# Mutations at the interface of a nanobody and a GNAT family acetyltransferase

Target, a GNAT family N-acetyltransferase from Alphaproteobacteria: MEETLKTERLVLRQPVITDAARMSQLLTDMDIVRMTCTIPYPYVPLAAEFWIMQHAACRRLGTSYGYAITKDGGEIMGVMDLFTNADGDREVGYWLGRPYWGNGYITEAAQAVIEEGFRTFDIDYIDAGYFYDNPASGRVLEKLGFERKDMGSNLYSVARGERAAGIELRLPRPATIKPIITEGQDARQAASTA

Starting nanobody (VHH): EVQLVESGGGLVQPGGSLRLSCAASDYTLSDYGGGWYRQAPGKGREFVAAITIDGQTLYADSVKGRFTISRDNSKNTVYLQMNSLRAEDTAVYYCAASQSRSGFFDYWGQGTQVTVSS

In silico complex, binder last:
Amino acid sequence: MEETLKTERLVLRQPVITDAARMSQLLTDMDIVRMTCTIPYPYVPLAAEFWIMQHAACRRLGTSYGYAITKDGGEIMGVMDLFTNADGDREVGYWLGRPYWGNGYITEAAQAVIEEGFRTFDIDYIDAGYFYDNPASGRVLEKLGFERKDMGSNLYSVARGERAAGIELRLPRPATIKPIITEGQDARQAASTA
Amino acid sequence: EVQLVESGGGLVQPGGSLRLSCAASDYTLSDYGGGWYRQAPGKGREFVAAITIDGQTLYADSVKGRFTISRDNSKNTVYLQMNSLRAEDTAVYYCAASQSRSGFFDYWGQGTQVTVSS
């Protein structure tokens, strides 16, 4: 995977240690954190520093390819990650800070990472998931062409401290990777279950 | 499913030392990051130390120079060496493991009590 991806409006770059404070600040928002499986609440700066260090190691090992979402390579707005799930399949996970909602940024970022993922890896599909009470993430994934794998699942959320109804989806490798026309997104577009 | 079991807690005098162990099952520690958190009565969980999959370490300021996190991949175990213990180190210590994508701790042990008192 390329270290930097550019879209019409975004620069997807490698996370750096100086991102940690802004990540912690954006992830004080429970409406974001509760929509993920693995992000704890509260998310302190040391947890973000560890994530950044661990991600760099995981990237070198080829098990995760996370990007800081930015407009110009500067201030982090969120994260887009292509990771290896428990089944050994490639999966997307993401979150976006609340000030940046409603602009289609997650759809735009996800399209770039998914296209790069299919170019880089000889894989037949990419997985994703969202909690049932996060319909904005469902709309993002539908726009990207993801299809439901089954009727539903019961996913654990660290921030909630409980299992909640989730939806697991799969995007088959397209014959061609087509750009998705980005429009304003629902203001509730916060995160995936990944 | 990953299971983590802490051991090595106990009662110790101020200035003493303890070594905590975290044994893992159903996964290889060399494929995961490791960490230690603690929780004192009436407080939230506090980050103590972490080690990345490639051996980089991170410590809370309150424990730097006194605590050392390490890993023995041949024993599938993460350790926390705690030296120069103080009363404020009294807590339940939790081992955690981070799966590949996140650096977020996905798996947690049940905890082991450390009590520092004279």
């Amino acid at each position: 995977m390329e270290e930097t991806l550019k879209t019409e409006r975004l620069v997807l770059r490698q996370p750096v240690i100086t991102d940690a404070a802004r990540m912690s600040q954006l992830l004080t928002d429970m409406d974001i954190v509760r929509m993920t499986c693995t992000i704890p609440y509260p998310y302190v700066p040391l947890a973000a520093e560890f994530w950044i260090m661990q991600h760099a190691a995981c990237r070198r090992l080829g098990t995760s390819y996370g990007y800081a979402i930015t407009k110009d390579g500067g201030e982090i707005m969120g994260v887009m990650d292509l990771f290896t799930n428990a089944d050994g399949d490639r999966e997307v996970g993401y979150w976006l800070g609340r000030p940046y909602w409603g602009n289609g940024y997650i759809t735009e970022a996800a399209q770039a990472v998914i296209e790069e993922g299919f170019r880089t890896f000889d894989i037949d599909y990419i997985d994703a998931g969202y909690f049932y009470d996060n319909p904005a993430s469902g709309r993002v994934l539908e726009k990207l062409g993801f299809e439901r794998k089954d009727m539903g699942s019961n996913l654990y959320s660290v921030a909630r401290g409980e299992r909640a109804a989730g939806i697991e989806l799969r995007l088959p490798r397209p014959a061609t990777i087509k750009p998705i026309i980005t429009e304003g997104q629902d203001a509730r577009q916060a995160a995936s279950t990944a | 499913e990953v299971q983590l079991v802490e051991s090595g807690g106990g009662l110790v005098q101020p200035g003493g030392s303890l070594r905590l162990s975290c044994a893992a099952s159903d996964y290889t520690l060399s494929d995961y990051g490791g960490g230690w958190y603690r929780q004192a009565p009436g407080k939230g969980r506090e980050f103590v130390a972490a080690i990345t999959i490639d051996g980089q370490t991170l410590y809370a300021d309150s424990v730097k120079g006194r605590f050392t996190i390490s890993r023995d991949n041949s024993k599938n175990t993460v350790y926390l060496q705690m030296n120069s213990l103080r009363a404020e180190d009294t807590a339940v210590y939790y081992c955690a493991a981070s799966q590949s994508r996140s650096g977020f701790f996905d798996y947690w042990g049940q905890g082991t009590q450390v009590t520092v008192s004279s």

The site consists of a helical face of the target, running from Leu46 to Leu61, and neighbouring loop and strand residues. The binder's CDR2 lies along the helix, while CDR3 reaches target Ile39, Tyr43, Trp51 and Phe83. Numbering is sequential along each chain and follows no antibody scheme.

All structures and binding effects described here are predicted by computation, and none is measured. Each mutant is compared with the template, the best design up to that point.

## 1. Binder positions 102 and 103

Phenylalanine in place of Ser102, with threonine in place of Gly103, gives a predicted loss. In CDR3, the backbone hydrogen bond from position 102 to target Trp51 gives way to packing against target Thr38. Thr103 meets target Tyr43 and Trp51, but binder Ser98 loses target Phe50 and binder Phe104 loses Tyr43. Neither mutation can be singled out as the cause.

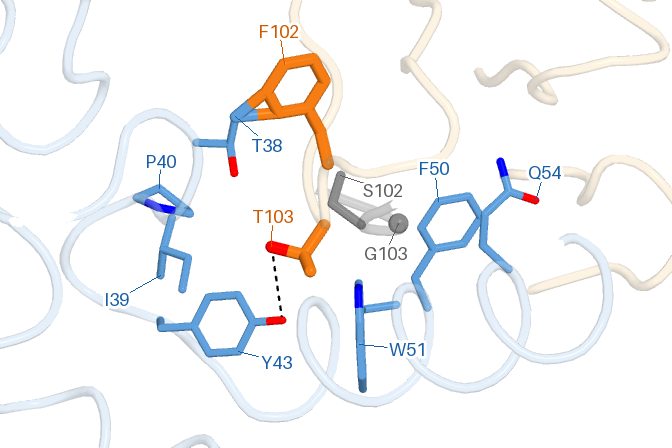
Phenylalanine in place of Ser102 and threonine in place of Gly103 near target Thr38, Tyr43 and Trp51, with old side chains gray, new ones orange and target residues blue. These views use one predicted model apiece and draw its polar contacts as dashes; the description keeps to bonds found in a majority of the models.

## 2. Binder positions 33 and 58

Arginine in place of Gly33 and phenylalanine in place of Leu58 together bring a large predicted loss. In the template, Gly33 of CDR1 grazes target Phe50 and Gln54, and Leu58 of CDR2 rests on target Leu46, Glu49, Phe50 and Met53. The mutant has no reliable binding geometry, and either enlarged side chain could be responsible.

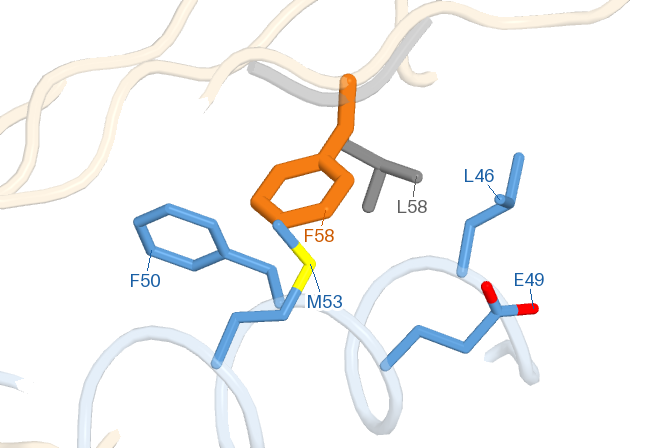
Phenylalanine in place of Leu58, overlaid on the template's pose, with target Leu46, Glu49, Phe50 and Met53.

## 3. Binder position 34

Leucine in place of Gly34 leaves predicted binding essentially unchanged. This CDR1 glycine has no consistent contact with the target, and leucine only brushes target Phe50, while binder Ser98 loses its packing on that ring. The added bulk seems to be accommodated without forming useful interface.

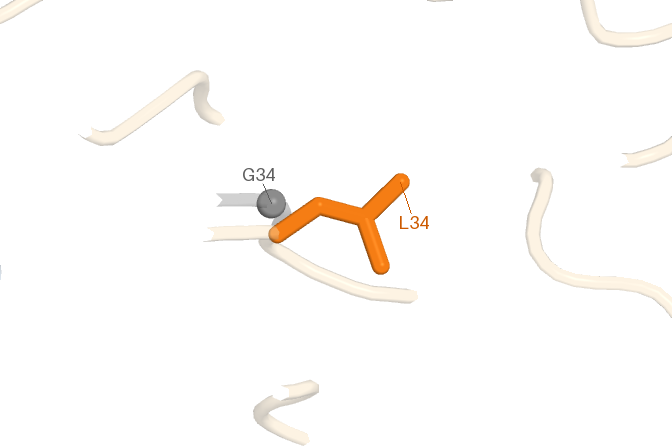
Leucine in place of Gly34, with no target residue near enough to be shown.

## 4. Binder position 53

Tyrosine in place of Ile53 is predicted to be neutral. The CDR2 isoleucine lies against target Gln54, Ala57 and Leu61 and makes a backbone hydrogen bond to Gln54. Tyrosine retains the packing, adds target Cys58, and trades that bond for others to the backbone of Ala57 and Cys58. The extra contacts bring no evident benefit.

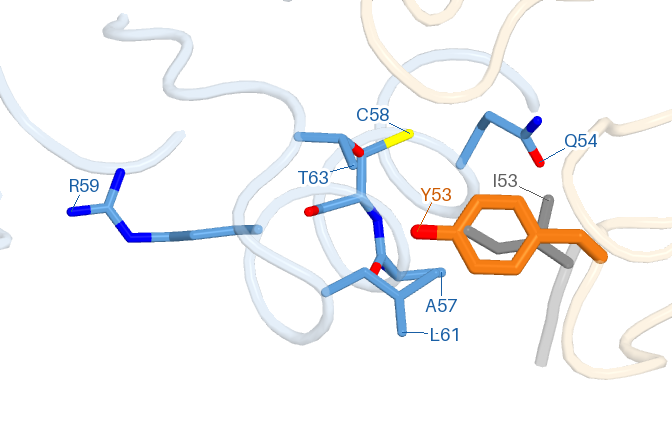
Tyrosine in place of Ile53, with target Gln54, Ala57, Cys58 and Leu61.

## 5. Binder position 58

With tyrosine in place of Leu58, the predicted loss is large. The leucine's packing on target Leu46, Glu49, Phe50 and Met53 has no dependable counterpart, as the mutant cannot be placed with confidence. A rigid ring with a polar tip may fit poorly on this mostly nonpolar patch.

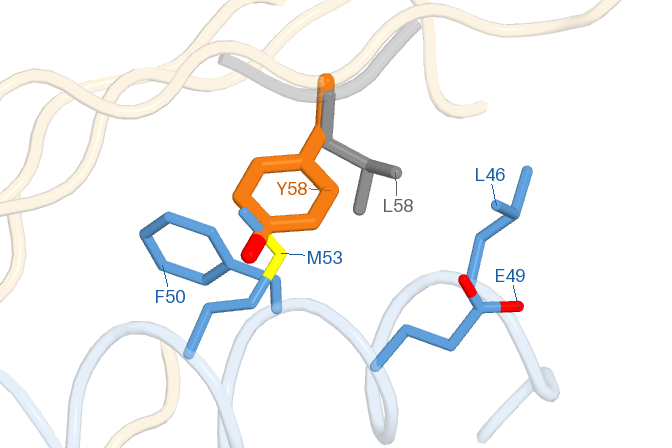
Tyrosine in place of Leu58, superimposed on the template's pose, beside target Leu46, Glu49, Phe50 and Met53.

## 6. Binder position 102

Methionine in place of Ser102 yields neither a predicted gain nor a loss. The backbone hydrogen bond to target Trp51 persists, although binder Phe104 loses contact with target Tyr43. A bond made through the main chain need not depend on the side chain, which may explain the tolerance.

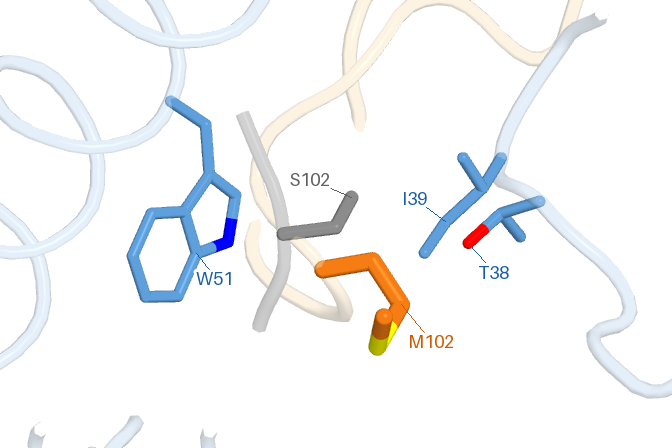
Methionine in place of Ser102, with target Thr38, Ile39 and Trp51.

## 7. Binder position 58

Alanine in place of Leu58 causes a large predicted loss. No trustworthy pose emerges, and a methyl group is presumably too short to cover target Leu46, Phe50 and Met53 as leucine does. Since tyrosine also fares poorly, the patch appears to need a nonpolar side chain of about leucine's size and shape.

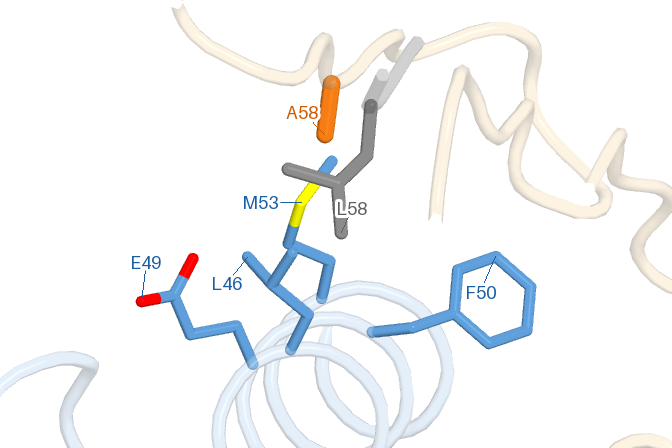
Alanine in place of Leu58, with target Leu46, Glu49, Phe50 and Met53.

## 8. Binder position 33

Arginine in place of Gly33, as a single mutation, produces a large predicted loss. The binder's placement is again uncertain. Glycine sits just within reach of target Phe50 and Gln54, probably leaving little room for a long, charged side chain. This mutation could account for mutant 2 by itself, so the effect of phenylalanine at binder position 58 remains unknown.

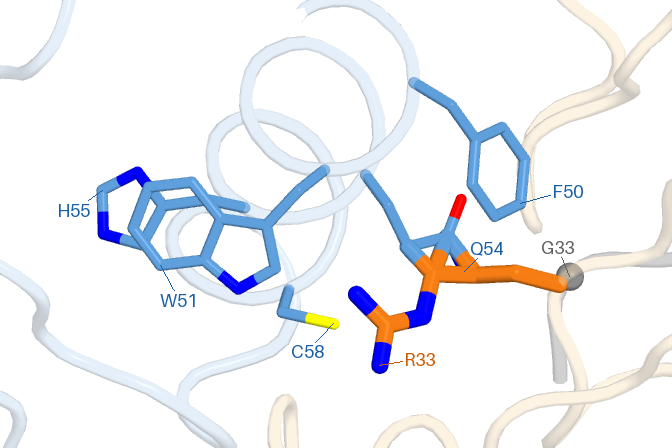
Arginine in place of Gly33, with target Phe50, Trp51, Gln54 and Cys58.

## 9. Binder position 53

For aspartate in place of Ile53, a large loss is predicted. The complex has no well-defined arrangement. Isoleucine and tyrosine both offer nonpolar surface to target Ala57 and Leu61, whereas a short carboxylate would cover little of it and be costly to remove from water.

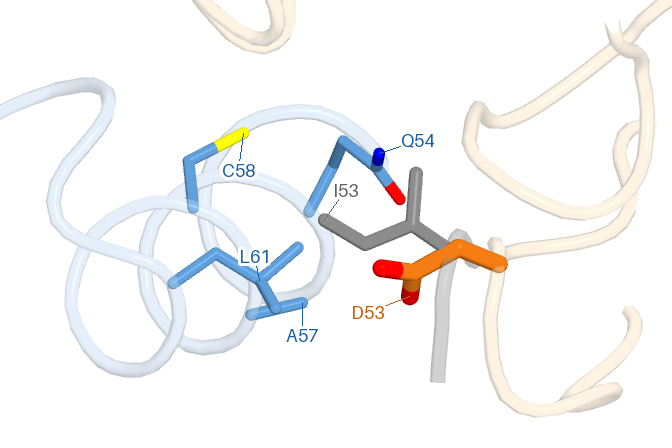
Aspartate in place of Ile53, with target Gln54, Ala57, Cys58 and Leu61.

## 10. Binder position 56

Isoleucine in place of Gln56 makes no appreciable predicted difference. The CDR2 glutamine leans on target Met53, while isoleucine makes only glancing contact, suggesting that this packing contributes little.

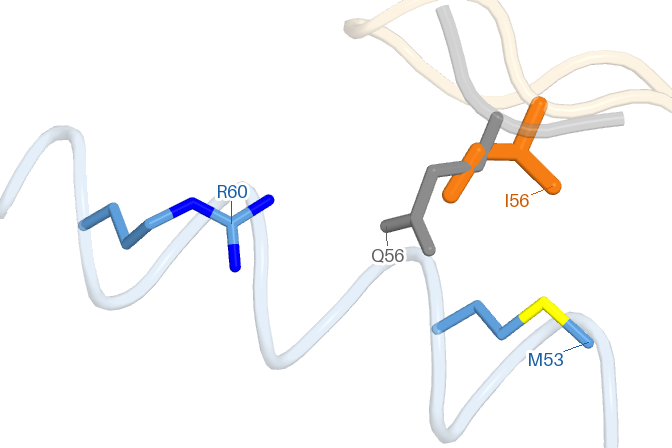
Isoleucine in place of Gln56, with target Met53 and Arg60.

## 11. Binder position 104

Predicted binding holds level with methionine in place of Phe104. This CDR3 position keeps its contacts with target Ile39 and Trp51 and exchanges target Tyr43 for Thr38. A flexible nonpolar chain apparently serves as well as the ring.

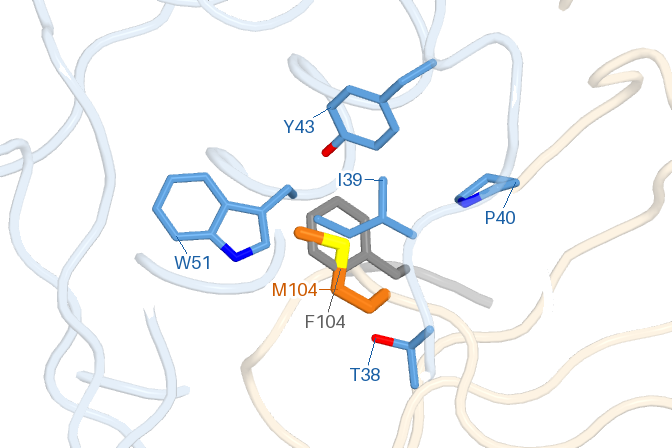
Methionine in place of Phe104, with target Thr38, Ile39, Tyr43 and Trp51.

## 12. Binder positions 56 and 103

Arginine in place of Gln56, with tyrosine in place of Gly103, gives a large predicted gain, and this mutant becomes the template. Arg56 touches target Met53, as glutamine does. Whereas Gly103 only skims the target, Tyr103 nestles against target Ile39, Tyr43 and Trp51, with a backbone hydrogen bond to Tyr43 and another hydrogen bond to target Trp95. Binder Ser98 loses target Phe50, and binder Phe104 loses Tyr43. The new contacts point toward the tyrosine, but neither mutation is tested alone.

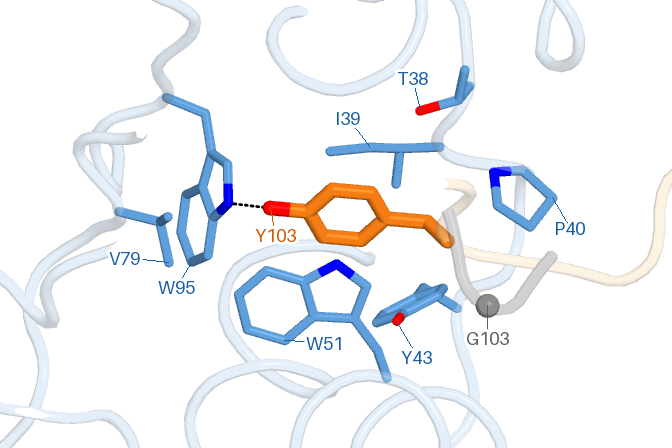
Tyrosine in place of Gly103, with the old binder overlaid on the new pose, among target Ile39, Tyr43, Trp51 and Trp95.

## 13. Binder positions 28 and 103

A large predicted loss follows from serine in place of Thr28 and leucine in place of Tyr103. Position 28, in CDR1, has no stable target contact with either residue. Leu103 preserves the packing and the backbone bond to target Tyr43, and binder Ser98 regains target Phe50, but the hydrogen bond to target Trp95 disappears. Removing tyrosine is the likelier cause, although an effect of Ser28 is not excluded.

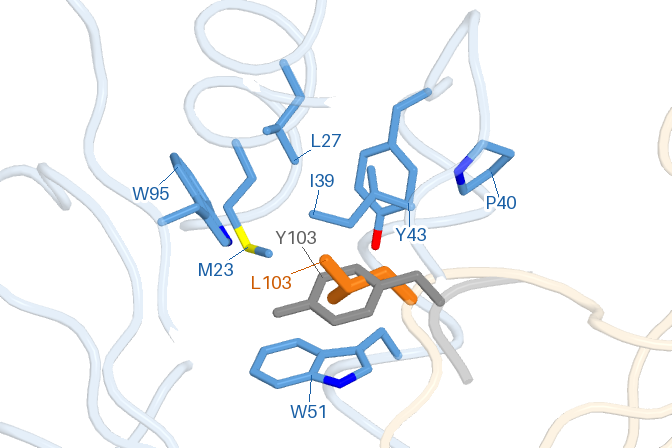
Leucine in place of Tyr103, with target Ile39, Tyr43, Trp51 and Trp95.

## 14. Binder position 101

Tyrosine in place of Arg101 brings a predicted gain and is carried into the template. Both residues lie against target Phe83, and binder Tyr103 acquires a backbone hydrogen bond to target Thr38. An aromatic partner may suit Phe83 better and help seat CDR3, though the contacts do not establish this.

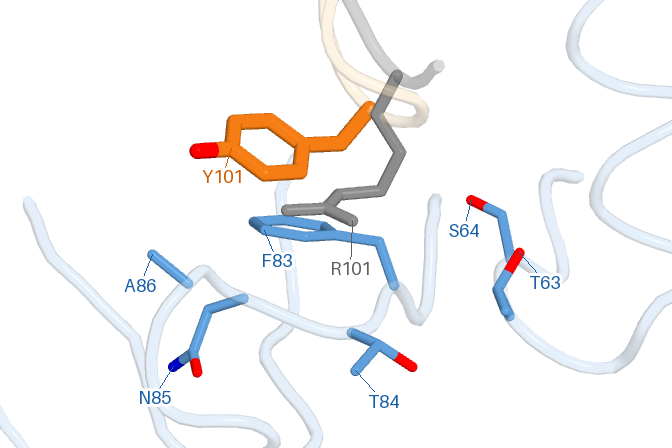
Tyrosine in place of Arg101, with target Ser64, Phe83 and Asn85.

## 15. Binder position 98

With glutamine in place of Ser98, there is a predicted gain, and the template takes on this mutation. The CDR3 serine is only marginally in contact with target Phe50 and Gln54. Glutamine packs against Phe50 and makes a backbone hydrogen bond with Gln54, while binder Phe104 picks up target Ala47. The longer side chain plausibly closes a gap against the helix.

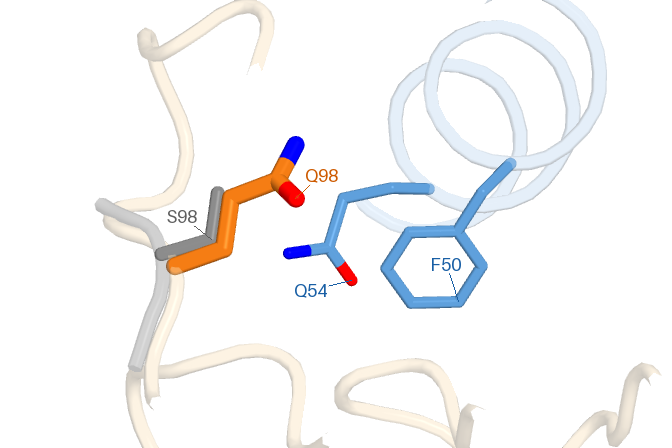
Glutamine in place of Ser98, with target Phe50 and Gln54.

## 16. Binder position 103

Arginine in place of Tyr103 results in a large predicted loss. It retains the packing on target Ile39, Tyr43 and Trp51 and the backbone bond to Tyr43, and forms a salt bridge with target Asp81. However, it loses the backbone bond to target Thr38 and both packing and hydrogen bonding with target Trp95. The ion pair does not compensate, perhaps because burying charge among aromatic residues is costly. Leucine also lacks the Trp95 bond, supporting a preference for a ring with a polar tip.

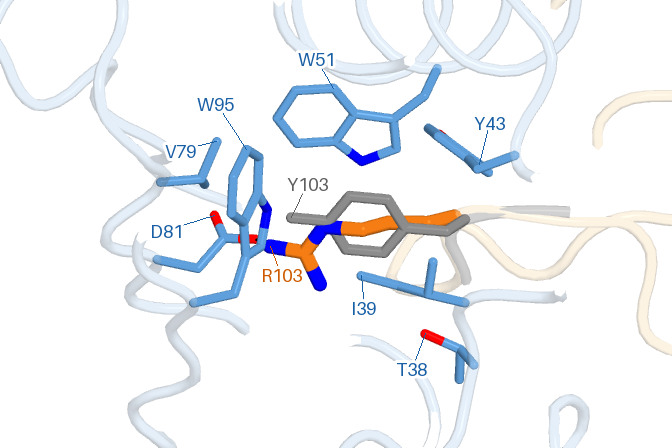
Arginine in place of Tyr103, with target Tyr43, Trp51, Asp81 and Trp95.

## The final design and what the target favors

The best design is mutant 15, which carries Arg56, Gln98, Tyr101 and Tyr103. It shows a large predicted gain over the starting nanobody, and its interface is modelled with confidence.

Final sequence: EVQLVESGGGLVQPGGSLRLSCAASDYTLSDYGGGWYRQAPGKGREFVAAITIDGRTLYADSVKGRFTISRDNSKNTVYLQMNSLRAEDTAVYYCAAQQSYSYFFDYWGQGTQVTVSS

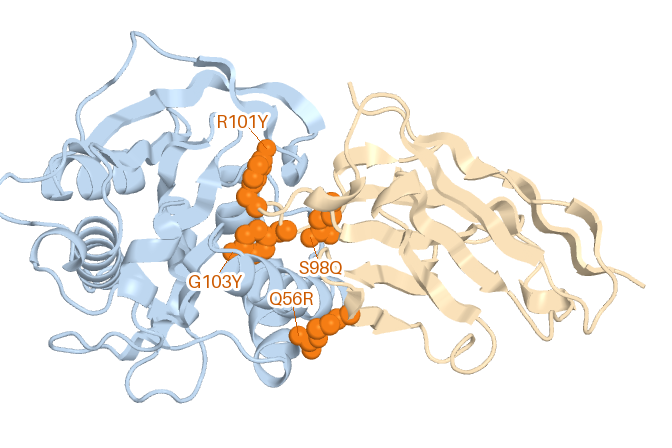
The final complex, with the target pale blue, the binder pale orange and side chains that differ from the start as orange spheres.

In CDR3, the predictions favor tyrosine at binder position 103, packed among target Ile39, Tyr43, Trp51 and Trp95 and hydrogen bonded to Trp95. They also favor tyrosine at 101 against target Phe83 and glutamine at 98 against target Phe50 and Gln54. In CDR2, they favor leucine at 58 on the patch around target Phe50, and a sizeable uncharged residue, isoleucine or tyrosine, at 53.

Binder Phe47, Ala50, Thr52 and Phe105 also line the helix, and binder Asp54 pairs with target Arg60, but these positions are untested. Binder positions 34, 56, 102 and 104 each tolerate a substitution in the starting design. Arg56 has no demonstrated benefit of its own and ends up near the like charge of target Arg60.

The predictions argue against arginine at binder position 33, aspartate at 53, alanine or tyrosine at 58, and arginine or probably leucine at 103. At these positions, fit and chemical match appear to matter more than added bulk or charge.